# A minibinder for a GntR family regulator

The target is a GntR family transcriptional regulator from Kitasatospora.

Target sequence: MAESPINPSAPEWPYEQVAALLAEEIRAGKWTAGSLFATERDLSVRFGVARKTVRAALESLRADGLIYTIPRRGTFVEEPPASKNG

Starting binder: NLIKLIIYKIIIKIIKKFLLRKIRRMGGRRARRLRRILNRLEERARAAIAAAEADPAADEDDYHYPVLSLLHLARKNGAPPRLARLFRAFAQQ

The predicted pose of the binder on its target:
């Protein structure tokens, strides 16, 4: 079951909600840094939104520097800074 | 559509000029991070456009969305909403 509901009646656009939820997951460490991120198809199914909504959300995450895409390899979670003082 | 690709290149130049000016005023660690993101997104967008110039059958989504990332970056860094409207107006061709 999906645990990340999108509320189409909220003031935020669906893509903003998707982006915010995914950003929180990445920042909370739910995604291993440097690992393959979810596909557009998987995220569309998970959130119950159109694939173009997911695509827009991913571009927002790329602009945040939280994910990056390597052509023909896929989309990856940004490697974290060292968890040290500094 | 070659005209659309030219428009996207112009949009990239406008966004880059805005972001480079912001980076110059920032300085320090934040400027370096923003510069790295800008470089990555620009490289992705220009590579997609170059591929589309070489292949008339290229899917518009392949270069539209990489350019959209640059627009998001500009908006997240204080670019006015009219920059987004300008991009949408050109992309509607």
């Amino acid at each position: 079951m999906a645990e990340s509901p999108i509320n189409p009646s909220a003031p935020e656009w669906p893509y903003e909600q998707v982006a915010a939820l995914l950003a929180e997951e990445i920042r909370a460490g739910k995604w291993t840094a440097g690992s393959l991120f979810a596909t557009e198809r998987d995220l569309s199914v998970r959130f119950g939104v159109a694939r173009k909504t997911v695509r827009a959300a991913l571009e927002s995450l790329r602009a945040d520097g939280l994910i990056y895409t390597i052509p023909r390899r896929g989309t990856f979670v940004e490697e974290p800074p060292a968890s040290k003082n500094g | 559509n070659l005209i659309k690709l030219i428009i996207y290149k112009i949009i990239i130049k406008i966004i880059k000029k805005f972001l480079l000016r912001k980076i110059r005023r920032m300085g320090g660690r934040r400027a370096r991070r923003l510069r790295r993101i800008l470089n990555r997104l620009e490289e992705r967008a220009r590579a997609a456009i170059a591929a589309a110039e070489a292949d008339p059958a290229a899917d518009e989504d392949d270069y539209h969305y990489p350019v959209l990332s640059l627009l998001h970056l500009a908006r997240k860094n204080g670019a006015p909403p009219r920059l987004a409207r300008l991009f949408r107006a050109f992309a509607q061709q």

All structures and binding outcomes here come from computational predictions of the interface, not from measurement.

## Trial 1: R40W+R44Q

R40W+R44Q ranked far worse than the starting binder. In the binder's second helix, Arg40 had formed a salt bridge with target Glu78, and Arg44 another with Glu59, despite lying near the like-charged Arg62. The variant could not be placed reliably on the target. Losing positive charge opposite the glutamates is a likely cause, though neither mutation was isolated.

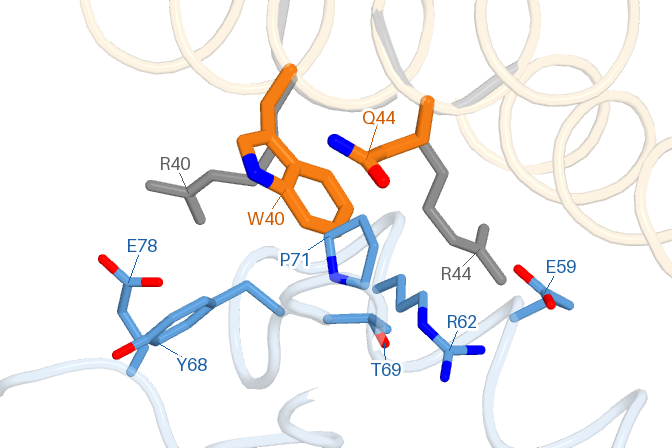
R40W+R44Q overlaid on the parent pose near target Glu59, Arg62 and Glu78, with old side chains gray, new ones orange and target residues blue. In every panel, a dashed line is a polar contact in that particular model; the text goes by what most predictions agree on, which may be fewer bonds.

## Trial 2: L68H

The calculation strongly disfavored L68H. Leu68, in the binder's third helix, had made no persistent target contact, yet histidine left the binding mode uncertain. The contacts do not explain this; a polar ring may fit poorly where leucine supported the helix's packing.

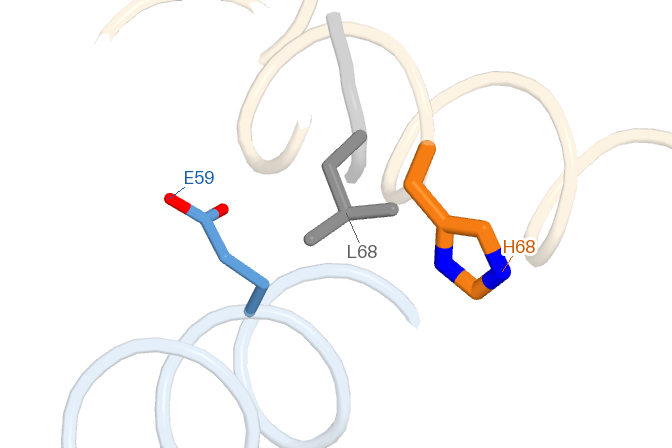
L68H with target Glu59.

## Trial 3: L38F

L38F ranked better and became the parent sequence. Neither leucine nor phenylalanine at this second-helix position consistently touched the target. The gain was therefore probably indirect, perhaps from the larger ring filling space within the binder.

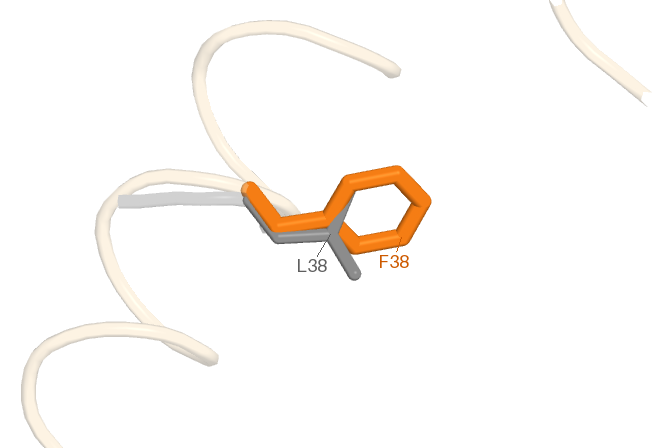
L38F, with no target residue close enough to draw.

## Trial 4: Y65H

Predicted affinity was much lower with Y65H. Tyr65, in the binder's third helix, had rested against Arg55, Ala56 and Glu59 on a target helix, whereas histidine gave no dependable complex. Tyrosine's broad ring can cover the nonpolar stems of charged side chains, a role that the smaller, more polar imidazole presumably filled poorly.

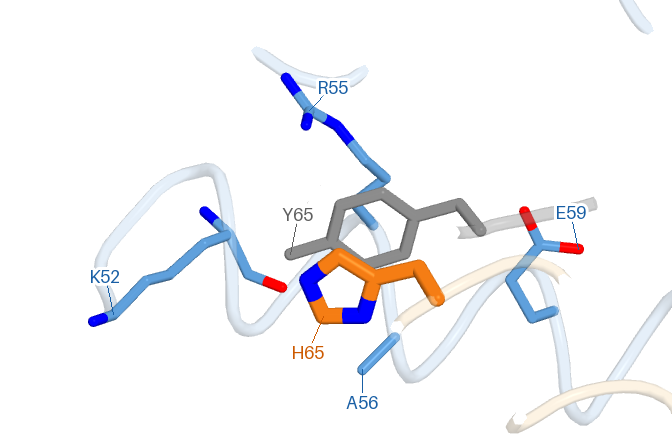
Y65H with target Lys52, Arg55, Ala56 and Glu59.

## Trial 5: R40Y+Y65R

R40Y+Y65R was far inferior by the score. It removed both the charge that paired with target Glu78 and the ring lying over Arg55, Ala56 and Glu59, and no convincing pose emerged. Arginine at binder position 65 might also be repelled by target Lys52 and Arg55, but either mutation could have caused the drop.

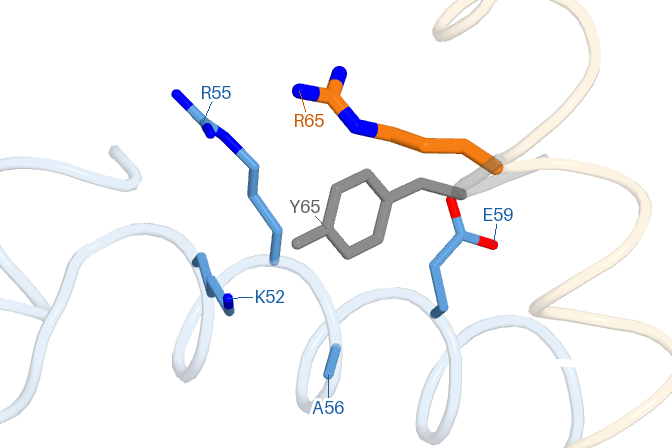
Y65R with target Lys52, Arg55, Ala56 and Glu59.

## Trial 6: R33K+L41Q

The parent sequence ranked far above R33K+L41Q. In the binder's second helix, Arg33 had hydrogen-bonded to the backbone of target Asp64, and Leu41 had sat against Ala63. The variant's placement was unresolved. A polar amide is a poor partner for alanine's methyl group, making Gln41 a plausible but unproven culprit.

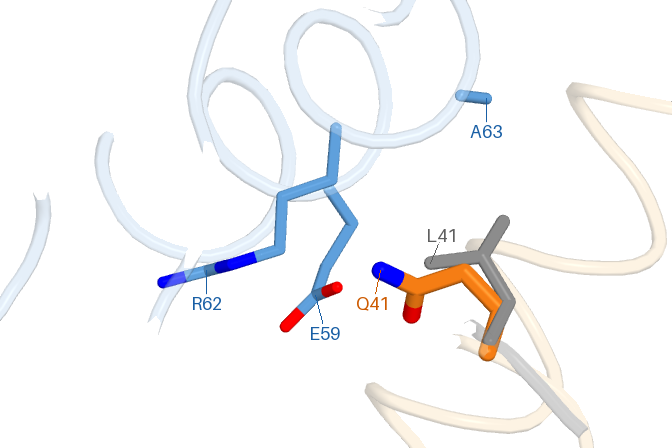
L41Q overlaid on the parent pose near target Glu59, Arg62 and Ala63.

## Trial 7: S69G

S69G was strongly favored by the calculation and joined L38F in the parent sequence. Ser69, in the binder's third helix, had hydrogen-bonded to target Glu59, including its backbone. Glycine only grazed Glu59 and Ala63, while binder Tyr65 gained a contact with target Lys52. Although glycine usually destabilizes helices, removing the side chain may have let the two surfaces settle together, outweighing the lost hydrogen bonds.

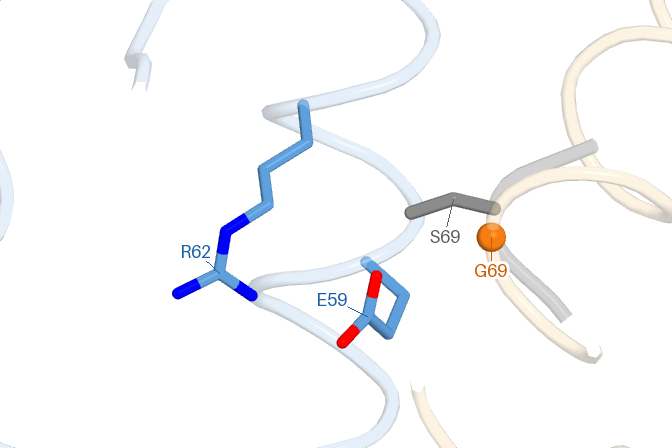
S69G with target Glu59 and Arg62.

## Trial 8: A47R

A47R left the ranking essentially unchanged and was not kept. Ala47, in the binder's second helix, had made no lasting target contact, while the longer arginine reached target Pro71. Proline offers no charge to pair with, and this added touch apparently contributed little.

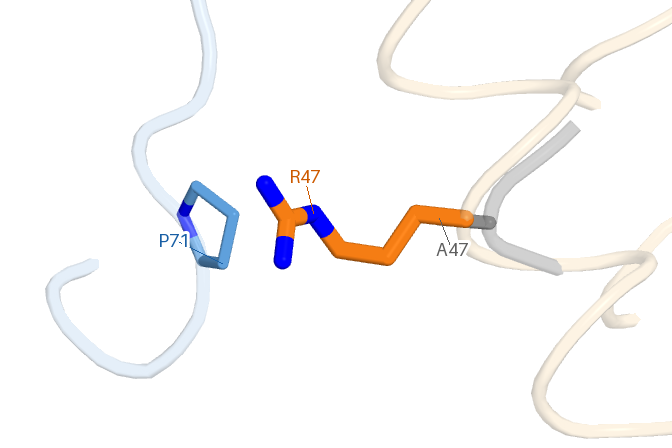
A47R with target Pro71.

## Trial 9: H72F+A91V

Predicted affinity rose with H72F+A91V, and both mutations were carried forward. Phe72, in the binder's third helix, met the same target residues as histidine had: Tyr15, Glu59 and Ser60. Val91, in the fourth helix, kept alanine's contact with Tyr15. With the partners unchanged, the gain may reflect more nonpolar surface around the target's aromatic ring, though each mutation's share is unknown.

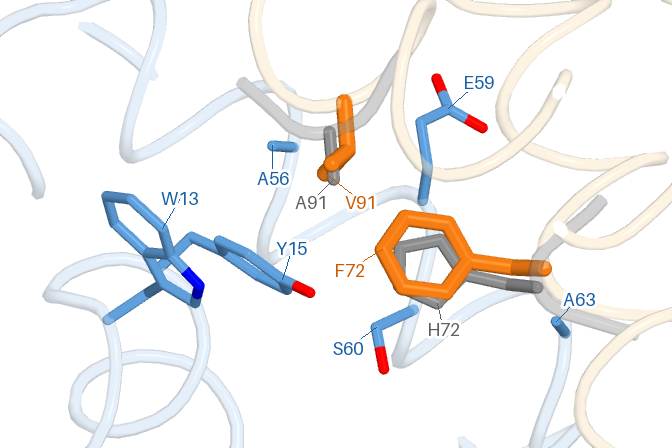
H72F+A91V with target residues including Tyr15, Glu59 and Ser60.

## Trial 10: G69K

G69K ranked much worse than the parent sequence. Binder Gly69 had lain lightly against target Glu59 and Ala63; with lysine, no trustworthy pose was found. Although lysine could in principle pair with Glu59, the order of glycine, then serine, then lysine suggests that space mattered more here than charge.

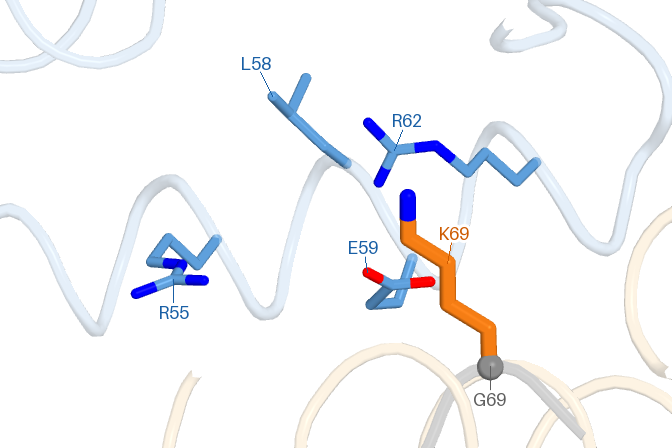
G69K overlaid on the parent pose near target Arg55, Leu58, Glu59 and Arg62.

## Trial 11: H64K+F72H

H64K+F72H was inferior by the score. In the binder's third helix, neither residue at position 64 engaged the target consistently, and the restored His72 still met Tyr15, Glu59 and Ser60. Elsewhere, binder Asp61 lost its salt bridge to target Arg55. The result fits a preference for phenylalanine at 72, but Lys64 could also have contributed, perhaps by competing for Asp61.

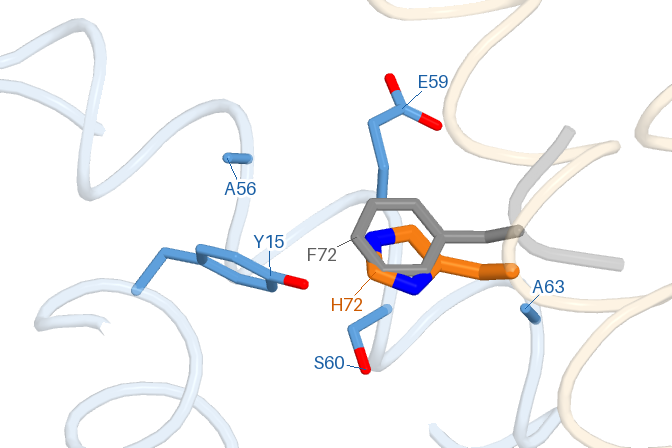
F72H with target residues including Tyr15, Glu59 and Ser60.

## Trial 12: Q93A

The calculation was indifferent to Q93A, so glutamine stayed. At the binder's C-terminus, both residues merely brushed target Lys52, suggesting that the amide added little.

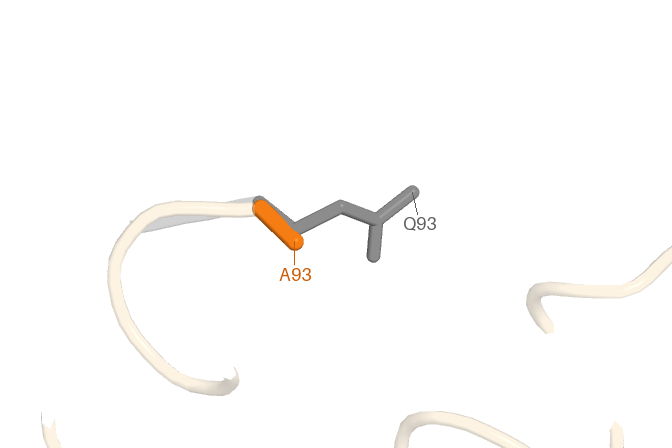
Q93A, with no target residue near enough to show.

## Trial 13: I37L

I37L ranked about level with the parent sequence and was not adopted. Ile37, in the binder's second helix, had touched target Ala63 and Gly65, whereas leucine reached only Gly65. Either hydrophobic shape seemed adequate beside this loop.

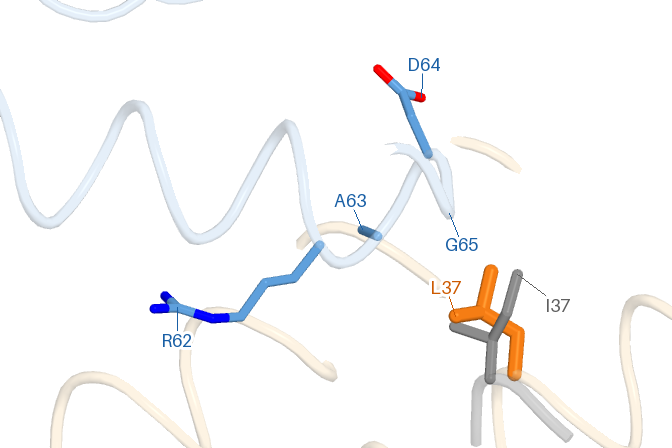
I37L with target Arg62, Ala63, Asp64 and Gly65.

## Trial 14: L73Y+K76V

Predicted affinity fell sharply with L73Y+K76V, both in the binder's third helix. Lys76 had lain along target Ser60, Ala63 and Asp64, hydrogen-bonding to the serine and forming a salt bridge with the aspartate. Valine could do neither and only skimmed Ala63 and Asp64.

Tyr73 kept leucine's contact with Ala63, but binder Ile37 and Leu41 lost theirs, and Arg33 lost its bond to the Asp64 backbone. The bulky ring may have pushed the second helix away, though its effect cannot be separated from the loss of lysine.

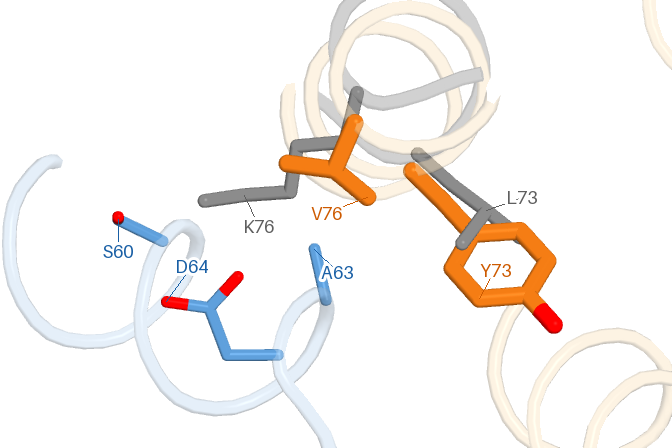
L73Y+K76V with target Ser60, Ala63 and Asp64.

## Trial 15: R33T

R33T made no appreciable difference to the score, and arginine was retained. Threonine gave up the binder's hydrogen bond to the backbone of target Asp64 and formed nothing stable in its place. That bond thus appeared dispensable, which points further toward Gln41 in trial 6, although Lys33 was never tested alone.

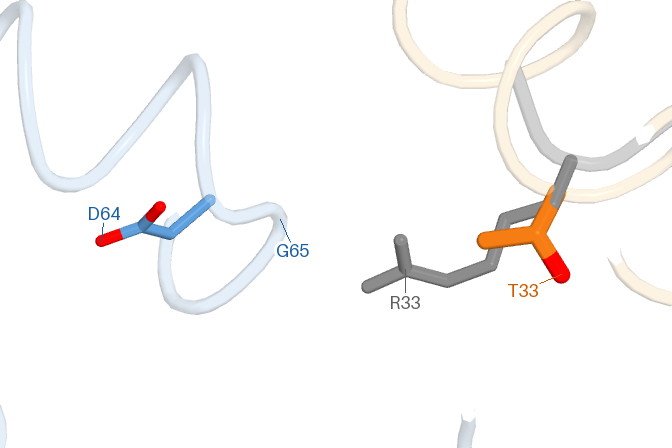
R33T with target Asp64 and Gly65.

## Trial 16: R44L+L68A

R44L+L68A was heavily disfavored by the calculation. Binder Arg44 had paired with target Glu59 and leaned against Arg62, while Leu68 by now touched Ala56. Neither replacement held a target contact, and the binder shifted position. Losing a charged anchor, a hydrophobic support or both could account for this.

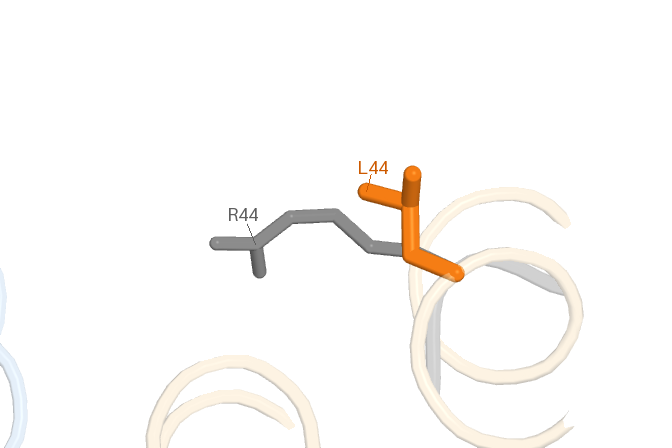
R44L, with the old binder overlaid on the new pose and no target residue close enough to draw.

## What the target wants from a binder

The best design combined L38F, S69G, H72F and A91V. It ranked far better than the start, with a confidently predicted interface.

Best binder: NLIKLIIYKIIIKIIKKFLLRKIRRMGGRRARRLRRIFNRLEERARAAIAAAEADPAADEDDYHYPVLGLLFLARKNGAPPRLARLFRAFVQQ

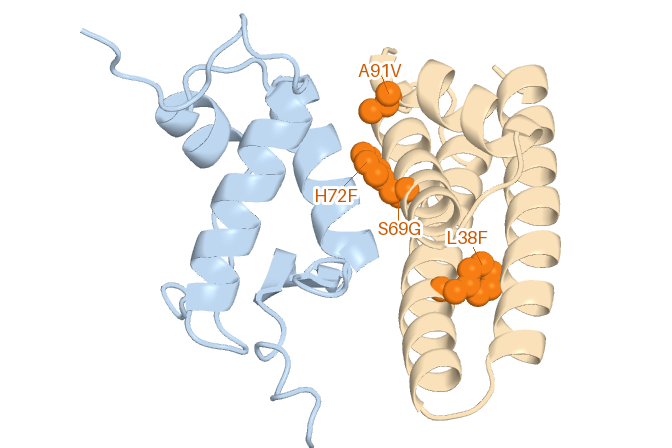
The whole complex, with the target pale blue, the binder pale orange and side chains changed from the start as orange spheres.

The predictions favor a binder whose second and third helices fit closely against the target helix running from Lys52 to Asp64. On the binder, they favor tyrosine at 65 over target Lys52, Arg55 and Glu59, leucine at 68 beside Ala56, and glycine at 69, where room appears scarce. Binder Ile37, Leu41 and Leu73 surround target Ala63 with aliphatic side chains. Phe72 and Val91 were favored together against target Tyr15, and Phe38 seemed to help indirectly.

Complementary charges complete the modelled interface: binder Arg40 with target Glu78, Arg44 with Glu59, Lys76 with Asp64, and Asp61 with Lys52 and Arg55. Every variant replacing Arg40, Arg44 or Lys76 ranked far worse, though each also carried another mutation.

The calculations argue against histidine at binder positions 65 and 68, a long side chain at 69 and, less certainly, polarity at 41 or extra bulk at 73. The single mutations tried at 33, 37, 47 and 93 mattered little. Overall, predicted affinity followed close fit and suitable chemistry more than the simple presence of an extra contact or hydrogen bond.